# Designing a nanobody against nitrogen regulatory protein P-II

Target, bacterial nitrogen regulatory protein P-II: MESVMKKIEAIIKPFKLDDVKEALQEIGVQGLTVIEAKGFGRQKGHTELYRGAEYVVDFLPKIKIELVLPADRVDAAIEAIQNAAQTGRIGDGKIFVSPIESVIRIRTGETGRDAL

Starting nanobody (the binder), numbered sequentially along its chain: QVQLVESGGGLVQAGGSLRLSCAASGSFFSIYTMGWYRQAPGKERELVAAISALGGSTYYADSVKGRFTISRDNAKNTVYLQMNSLKPEDTAVYYCAAKLPESPDIYWGQGTQVTVSS

Modelled complex:
Amino acid sequence: MESVMKKIEAIIKPFKLDDVKEALQEIGVQGLTVIEAKGFGRQKGHTELYRGAEYVVDFLPKIKIELVLPADRVDAAIEAIQNAAQTGRIGDGKIFVSPIESVIRIRTGETGRDAL
Amino acid sequence: QVQLVESGGGLVQAGGSLRLSCAASGSFFSIYTMGWYRQAPGKERELVAAISALGGSTYYADSVKGRFTISRDNAKNTVYLQMNSLKPEDTAVYYCAAKLPESPDIYWGQGTQVTVSS
């Protein structure tokens, strides 16, 4: 029986990256990819504070985290990311979960779970 | 973590111009709000100018509006402060600063001296 693999993509506030990394490490997630992103949505036109100085911004920087793991670990990863990234304010982001058809380690050609 | 190194300070006569540069090292420069602070002897460090992570928004202290321009080049991981019409009261150590939006933490450079003679 082939192990079902899932991809998690989490869009989070940049200053939460270290908290999310630590939370994922605590549950045994070793590798993840981090991507710079630009966010526009309900925070559009909001003032950004820099030591008491306010200015209006159009896009806000966001961080996208990508990781692939077996389906039976997905719920724990979602919980870890959500708890670490959440502030309760607009712009906390979203977590997307999608199936992964195949994984191939570029160096060795290993596939599936062995490629992780 | 971002590391910041300022350059371009020096001695200049009143009415002159100077361009400060701040080279940032580390990942994800484009997600940092960048700023320039200054500190004159015996005074508290004050924010002079700031520029949003994506470069679309700027802030200037009233004392420098119309004379100073902040800009950034995300391809070169560099932020600039163009200082025109300099006055003796602009004399200070100028510090490059970086912070992630919504974070209270600020990362500082070591500073560059600007001296404006009358």
């Amino acid at each position: 029986m082939e192990s079902v693999m899932k991809k998690i993509e989490a869009i989070i506030k940049p200053f939460k990256l270290d908290d999310v990394k630590e939370a994922l490490q605590e549950i045994g997630v070793q590798g993840l990819t981090v991507i710079e992103a630009k966010g526009f949505g309900r925070q559009k036109g909001h003032t950004e504070l820099y030591r008491g100085a306010e200015y209006v911004v159009d896009f806000l920087p966001k961080i996208k985290i990508e990781l692939v793991l077996p389906a039976d670990r997905v719920d724990a990863a979602i919980e870890a990311i959500q708890n670490a990234a959440q502030t309760g304010r607009i712009g906390d982001g979203k977590i997307f979960v999608s199936p992964i058809e195949s994984v191939i380690r570029i160096r060795t050609g290993e596939t599936g779970r062995d490629a992780l | 973590q971002v590391q910041l190194v300022e350059s371009g300070g020096g001695l200049v006569q009143a009415g002159g111009s100077l361009r400060l540069s701040c080279a940032a090292s580390g990942s994800f420069f484009s997600i940092y709000t960048m700023g320039w602070y200054r500190q004159a002897p015996g005074k508290e460090r004050e924010l002079v100018a700031a520029i949003s992570a994506l470069g679309g928004s700027t802030y200037y202290a009233d004392s420098v509006k119309g004379r100073f321009t902040i800009s950034r080049d995300n391809a070169k991981n560099t932020v600039y402060l163009q200082m025109n019409s300099l006055k003796p009261e602009d004399t200070a150590v100028y510090y490059c600063a970086a912070k992630l939006p919504e974070s209270p933490d600020i990362y500082w450079g070591q500073g560059t001296q600007v001296t404006v003679s009358s």

Every structure and outcome here is a computational prediction, not a laboratory measurement.

## Candidate 1

Q: What happens with F28N, in the binder's CDR1?

A: It underperforms the starting sequence in silico. The substitution trades an aromatic ring for a small polar amide, but neither version has a reliable pose, so contacts cannot explain the result. The starting sequence remains the working design.

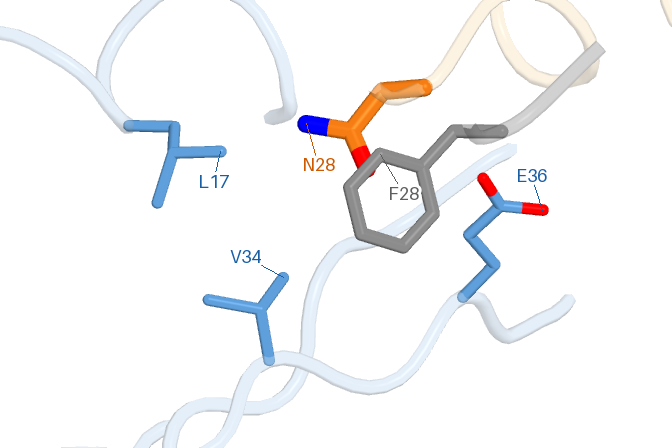
Binder substitution F28N with target L17, V34 and E36, showing the old side chain in gray, the new one in orange and target residues in blue. Each close-up shows one of several predicted models, with close polar atoms joined by dashes; only those that persist from model to model count as bonds in the text.

## Candidate 2

Q: How does L54F, in CDR2, fare?

A: Predicted binding is stronger. A credible pose emerges, with binder F54 against target K38 and P61. A flat ring may cover the proline and the lysine's hydrocarbon stem better than leucine can. L54F enters the working design.

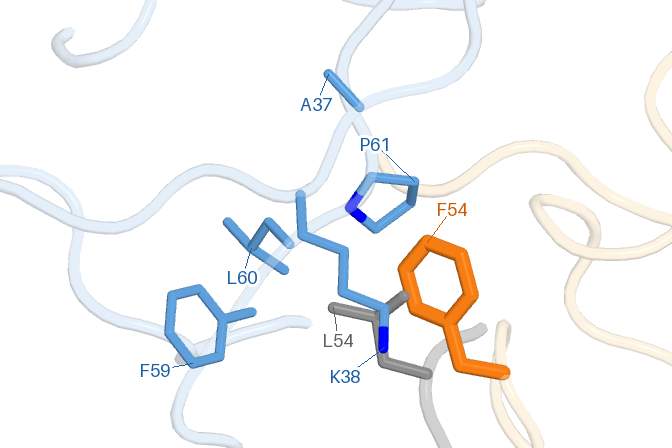
L54F with target A37, K38, F59, L60 and P61.

## Candidate 3

Q: What does F28I/A53P/E102G do across the CDRs?

A: It underperforms badly in silico and is dropped. In the working design, binder F28 lies against target V34, E36 and I63, and binder A53 meets target P61. Binder E102 touches target F15, forms a salt bridge with target K13 and hydrogen-bonds to target Q43. The candidate has no dependable pose. Losing the charge pair is a plausible cause, though no substitution is isolated.

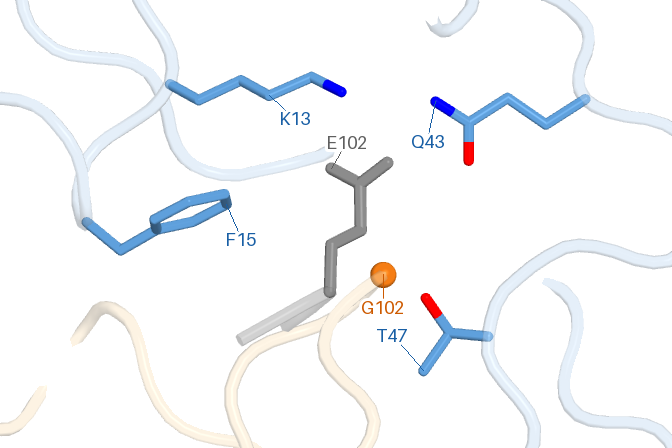
E102G with target K13, F15, Q43 and T47.

## Candidate 4

Q: What about Y59M, in CDR2?

A: Predicted binding is essentially unchanged. Tyrosine and methionine both rest against target A53, suggesting that this contact needs neither a ring nor a hydroxyl. The working design keeps Y59.

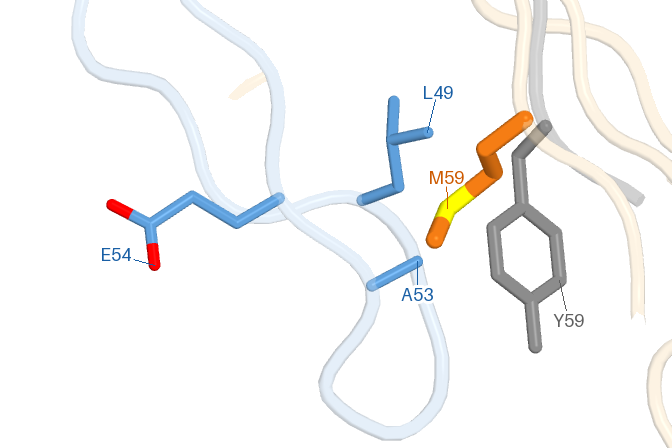
Y59M with target L49, A53 and E54.

## Candidate 5

Q: How does A97E/K99I/L100V, in CDR3, compare?

A: Predicted binding is weaker, so the working design stands. Binder A97 makes a backbone hydrogen bond to target Y50, binder K99 leans on that tyrosine, and binder L100 covers target P14 and F15. After the substitutions, the pose is uncertain. Glutamate may fit poorly in alanine's space, or the shorter side chains at 99 and 100 may miss their partners.

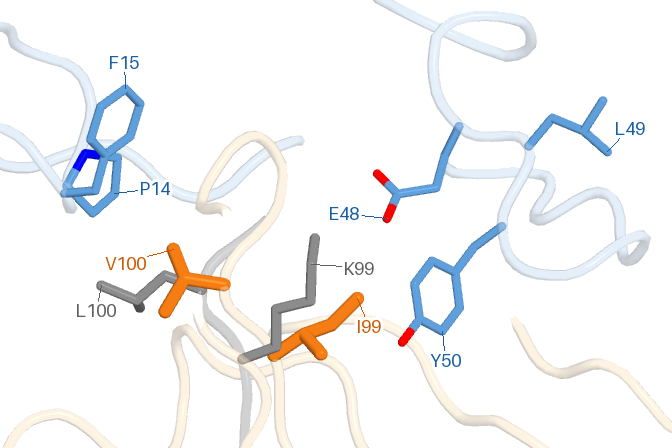
K99I/L100V with target P14, F15, E48, L49 and Y50.

## Candidate 6

Q: What follows from S52D/L100V/P101K, in CDR2 and CDR3?

A: The candidate falls far below the working design in silico and is set aside. Before the change, binder S52 meets target Y55, binder L100 meets target P14 and F15, and binder P101 meets target P61. Afterwards, no trustworthy pose remains. New charges at these packing sites could be costly, as could losing proline's rigidity. L100V recurs from candidate 5, but its own effect is unknown.

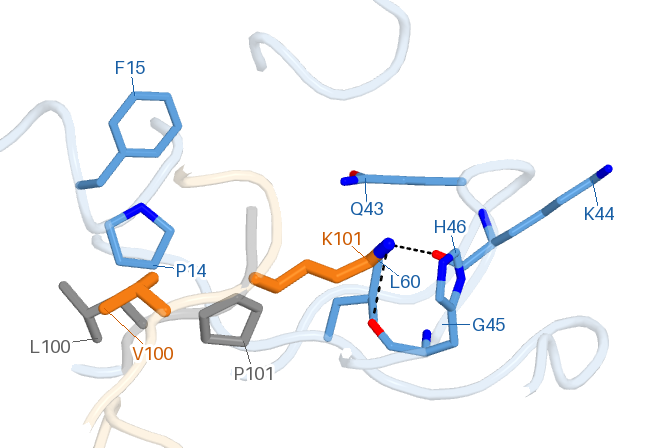
L100V/P101K with target P14, F15, Q43, K44, G45, H46 and L60.

## Candidate 7

Q: How does F28P/M34W/A53G, in CDR1 and CDR2, perform?

A: It underperforms in silico and is not kept. The substitutions remove the ring beside target V34, E36 and I63, enlarge a methionine that only grazes target Y50, and delete the methyl group beside target P61. With no reliable pose to inspect, lost packing and a distorted CDR1 are both possible explanations.

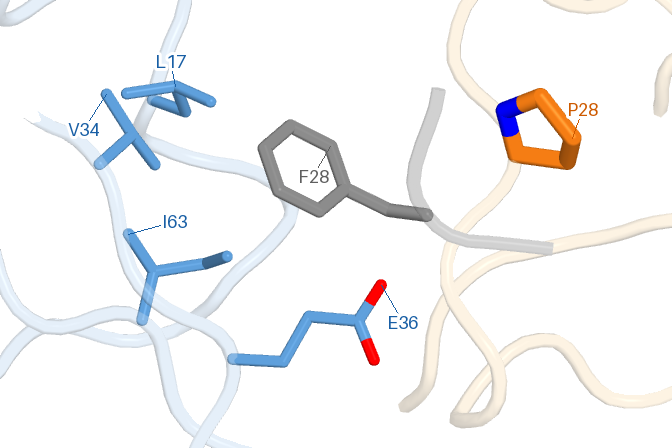
F28P laid onto the earlier design's pose, with target L17, V34, E36 and I63.

## Candidate 8

Q: What is the effect of S52Q/F54M/E102G, in CDR2 and CDR3?

A: Predicted binding is much weaker, and the working design stays. A longer side chain replaces the serine beside target Y55, the ring on target K38 and P61 disappears, and the salt bridge to target K13 becomes impossible. The pose is no longer well defined. Candidate 3 also carries E102G, which casts suspicion on that substitution without proving it responsible.

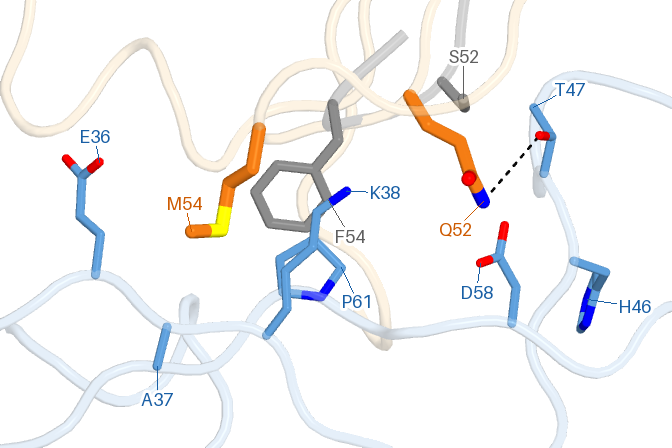
S52Q/F54M with target E36, A37, K38, H46, T47, D58 and P61.

## Candidate 9

Q: What does I31G/S57E/Y59M do in CDR1 and CDR2?

A: It outperforms the working design by a wide margin in silico. Binder I31 covers target P14, E36, P61 and I63, whereas G31 merely brushes P61. Binder F28 takes over the contacts with target P14 and P61 and gains a backbone hydrogen bond to target E36, while leaving target V34. Glycine may make room for the ring to settle there.

Binder E57 keeps serine's contact with target Y55, and binder M59 now spans target A53, E54 and Y55. Binder S30 loses its hydrogen bond to target E36, and binder A53 pulls back from target P61. Y59M alone was neutral, so the gain probably involves the other substitutions. The working design adopts all three.

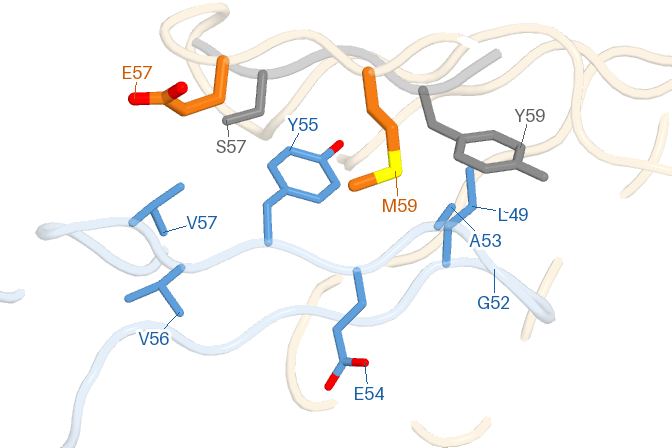
S57E/Y59M with target L49, G52, A53, E54, Y55, V56 and V57.

## Candidate 10

Q: What happens with L100F, in CDR3?

A: It roughly matches the working design in silico. Phenylalanine keeps leucine's contacts with target P14 and F15 and also reaches target P61, but binder I106 and W108 lose touch with target Y50. The gain and losses may cancel. L100 stays.

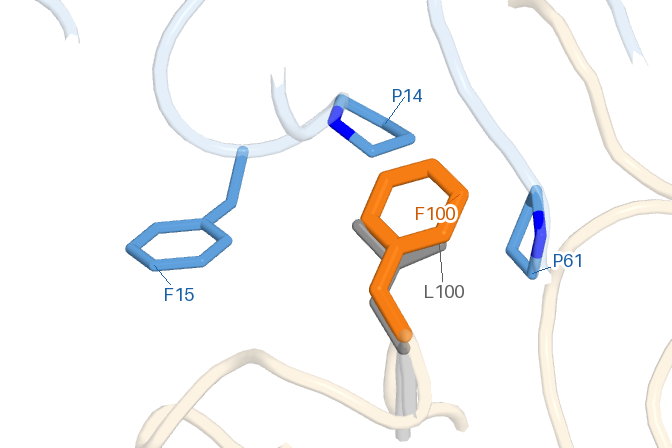
L100F with target P14, F15 and P61.

## Candidate 11

Q: How does F28Y/E102L/S103K, in CDR1 and CDR3, fare?

A: Predicted binding is far weaker, and the candidate is discarded. In the working design, binder E102 forms salt bridges with target K13 and K62, which leucine cannot do. Lysine in place of binder S103, next to target F15, may be repelled by those same charges. Tyrosine also adds a hydroxyl to the ring nestled among target P14, E36, P61 and I63. The resulting pose is too uncertain to separate these effects.

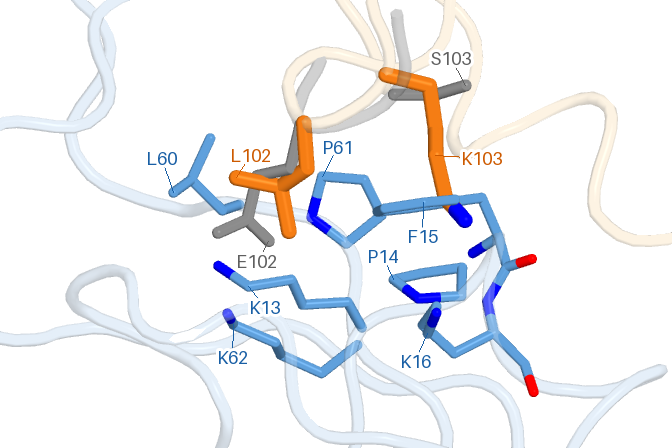
E102L/S103K laid onto the earlier design's pose, with target K13, P14, F15, K16, L60, P61 and K62.

## Candidate 12

Q: What about G31A/T33K/P101Y, in CDR1 and CDR3?

A: It underperforms sharply in silico, leaving the working design unchanged. Binder G31 sits at the edge of target P61, binder T33 fits against target L49 and Y55, and binder P101 lies on target T47, L60 and P61. Every replacement is larger, so crowding may explain why no convincing pose is found.

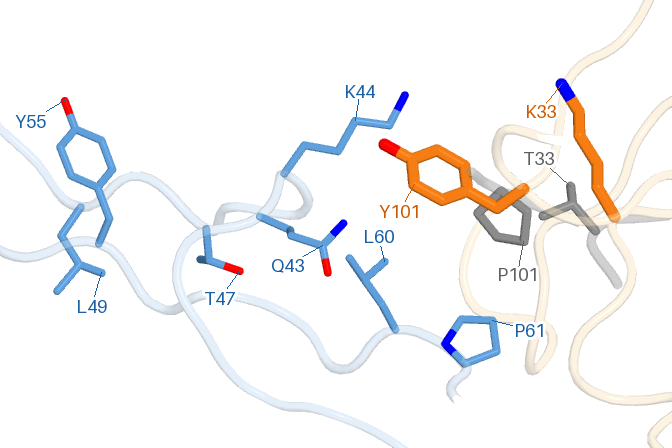
T33K/P101Y with target Q43, K44, T47, L49, Y55, L60 and P61.

## Candidate 13

Q: What results from G31L/F54L/M59Y, in CDR1 and CDR2?

A: Predicted binding is much weaker, so none is retained. The pose shifts, and binder L31 occupies target P14, E36, P61 and I63, as isoleucine once did. Binder F28 moves toward target L17 and V34, losing target P14, P61 and the backbone hydrogen bond to E36.

Binder L54 keeps target K38 and P61 but loses L60, while binder Y59 retains only target A53. A new hydrogen bond from binder Q1 to target D18 evidently does not compensate. The pattern supports the inference that a bulky residue at 31 competes with F28, although the other substitutions may contribute.

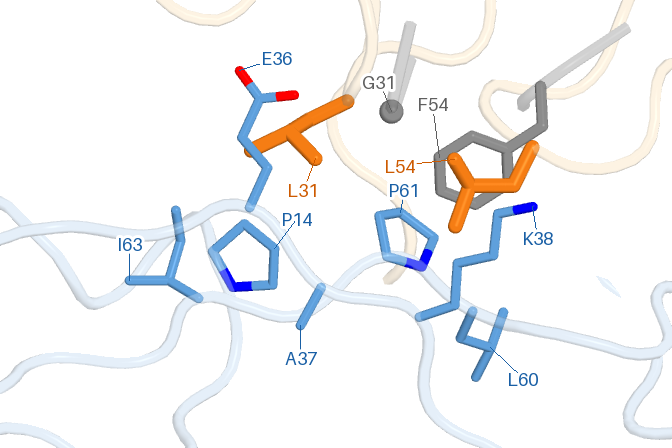
G31L/F54L with target P14, E36, A37, K38, L60, P61 and I63.

## Candidate 14

Q: How does E102A/P104S/I106E, in CDR3, perform?

A: In silico it underperforms heavily and is dropped. Alanine cannot pair with target K13 and K62, serine replaces the proline against target F15, and glutamate puts a charge where isoleucine meets target L49 and Y50. Any of these could account for the lack of a dependable pose.

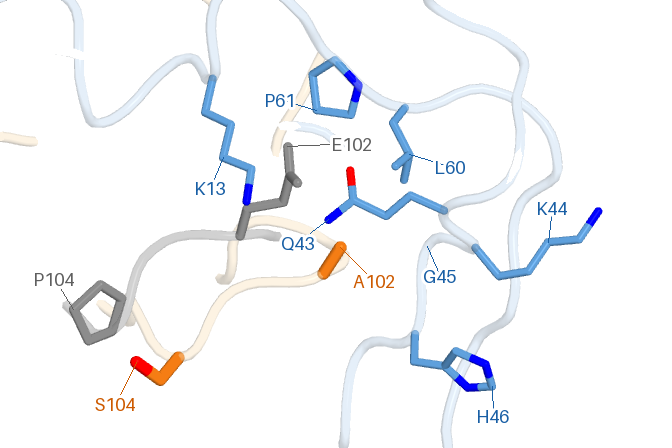
E102A/P104S with target K13, Q43, K44, G45, H46, L60 and P61.

## Candidate 15

Q: What does I51N/A53P/L100F do in CDR2 and CDR3?

A: It outperforms the working design in silico, and all three substitutions are carried forward. Binder I51's backbone hydrogen bond to target Y55 disappears, and N51 finds no lasting partner. Binder position 53 trades a faint contact with target P61 for one with Y55. Binder F100 keeps target P14 and exchanges F15 for P61.

Binder F54, E57 and M59 also lose packing against target L60, Y55 and E54, respectively, so the contacts do not explain the gain. Proline might stiffen CDR2 in a useful shape. However, A53P also appears in the much poorer candidate 3, and L100F alone was neutral, so context may matter.

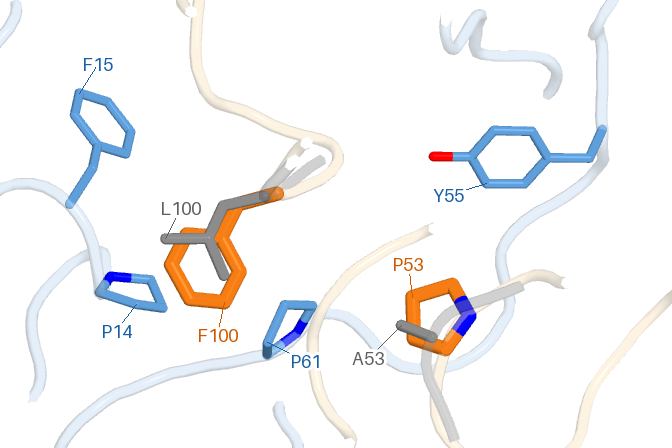
A53P/L100F with target P14, F15, Y55 and P61.

## Candidate 16

Q: How does E57I/M59Y/F100L, in CDR2 and CDR3, compare?

A: Predicted binding is weaker, and the working design is kept. Binder I57 reaches target V57, where glutamate only skims target Y55 and V56. Binder Y59 loses methionine's contact with target Y55, and binder L100 swaps target P61 for F15. Elsewhere, binder P53 gains target P61, while binder I106 loses target L49. Poorer coverage of target L49 and Y55 may outweigh the gains.

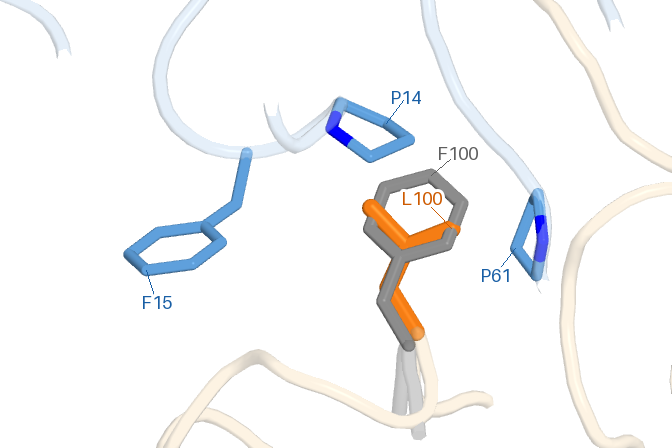
F100L with target P14, F15 and P61.

## What this target wants from a binder

The best design is candidate 15, carrying I31G/I51N/A53P/L54F/S57E/Y59M/L100F. It far outperforms the start in silico, and its interface is predicted with confidence.

Final sequence: QVQLVESGGGLVQAGGSLRLSCAASGSFFSGYTMGWYRQAPGKERELVAANSPFGGETMYADSVKGRFTISRDNAKNTVYLQMNSLKPEDTAVYYCAAKFPESPDIYWGQGTQVTVSS

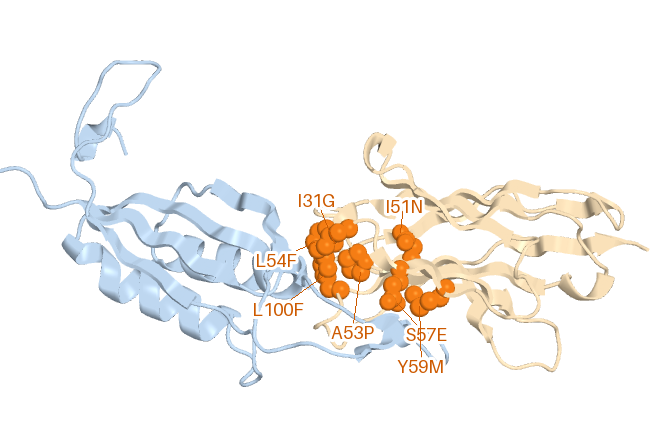
The final complex, with the target in pale blue, the binder in pale orange and side chains that differ from the start as orange spheres.

The predictions favor hydrophobic rings around target P61. Binder F28 covers it along with target P14, E36 and I63, apparently helped by glycine at 31. Binder F54 bridges target P61 and K38, and is the only substitution that helps in isolation. Binder F100 and P101 complete this patch, although leucine can also serve at 100.

They also favor an acidic residue at binder 102, facing target K13 and K62, with compact S103 and P104 against target F15. Every candidate lacking E102 fares far worse, though each carries other substitutions.

Target L49, Y50 and Y55 form another surface, which appears to suit small polar and hydrophobic partners. Binder T33 hydrogen-bonds to target Y55, flanked by binder S52 and M59, while binder K99 and I106 lie against target L49. The framework contributes too: binder Y37 and W108 meet target Y50, binder L47 touches target A53, and binder E44 forms a salt bridge with target R51.

Judging mostly from combined substitutions, the predictions favor keeping the phenylalanines at binder 28 and 54 and the charge at 102, while avoiding bulk at 31 and large or charged replacements at 33, 52, 101 and 106.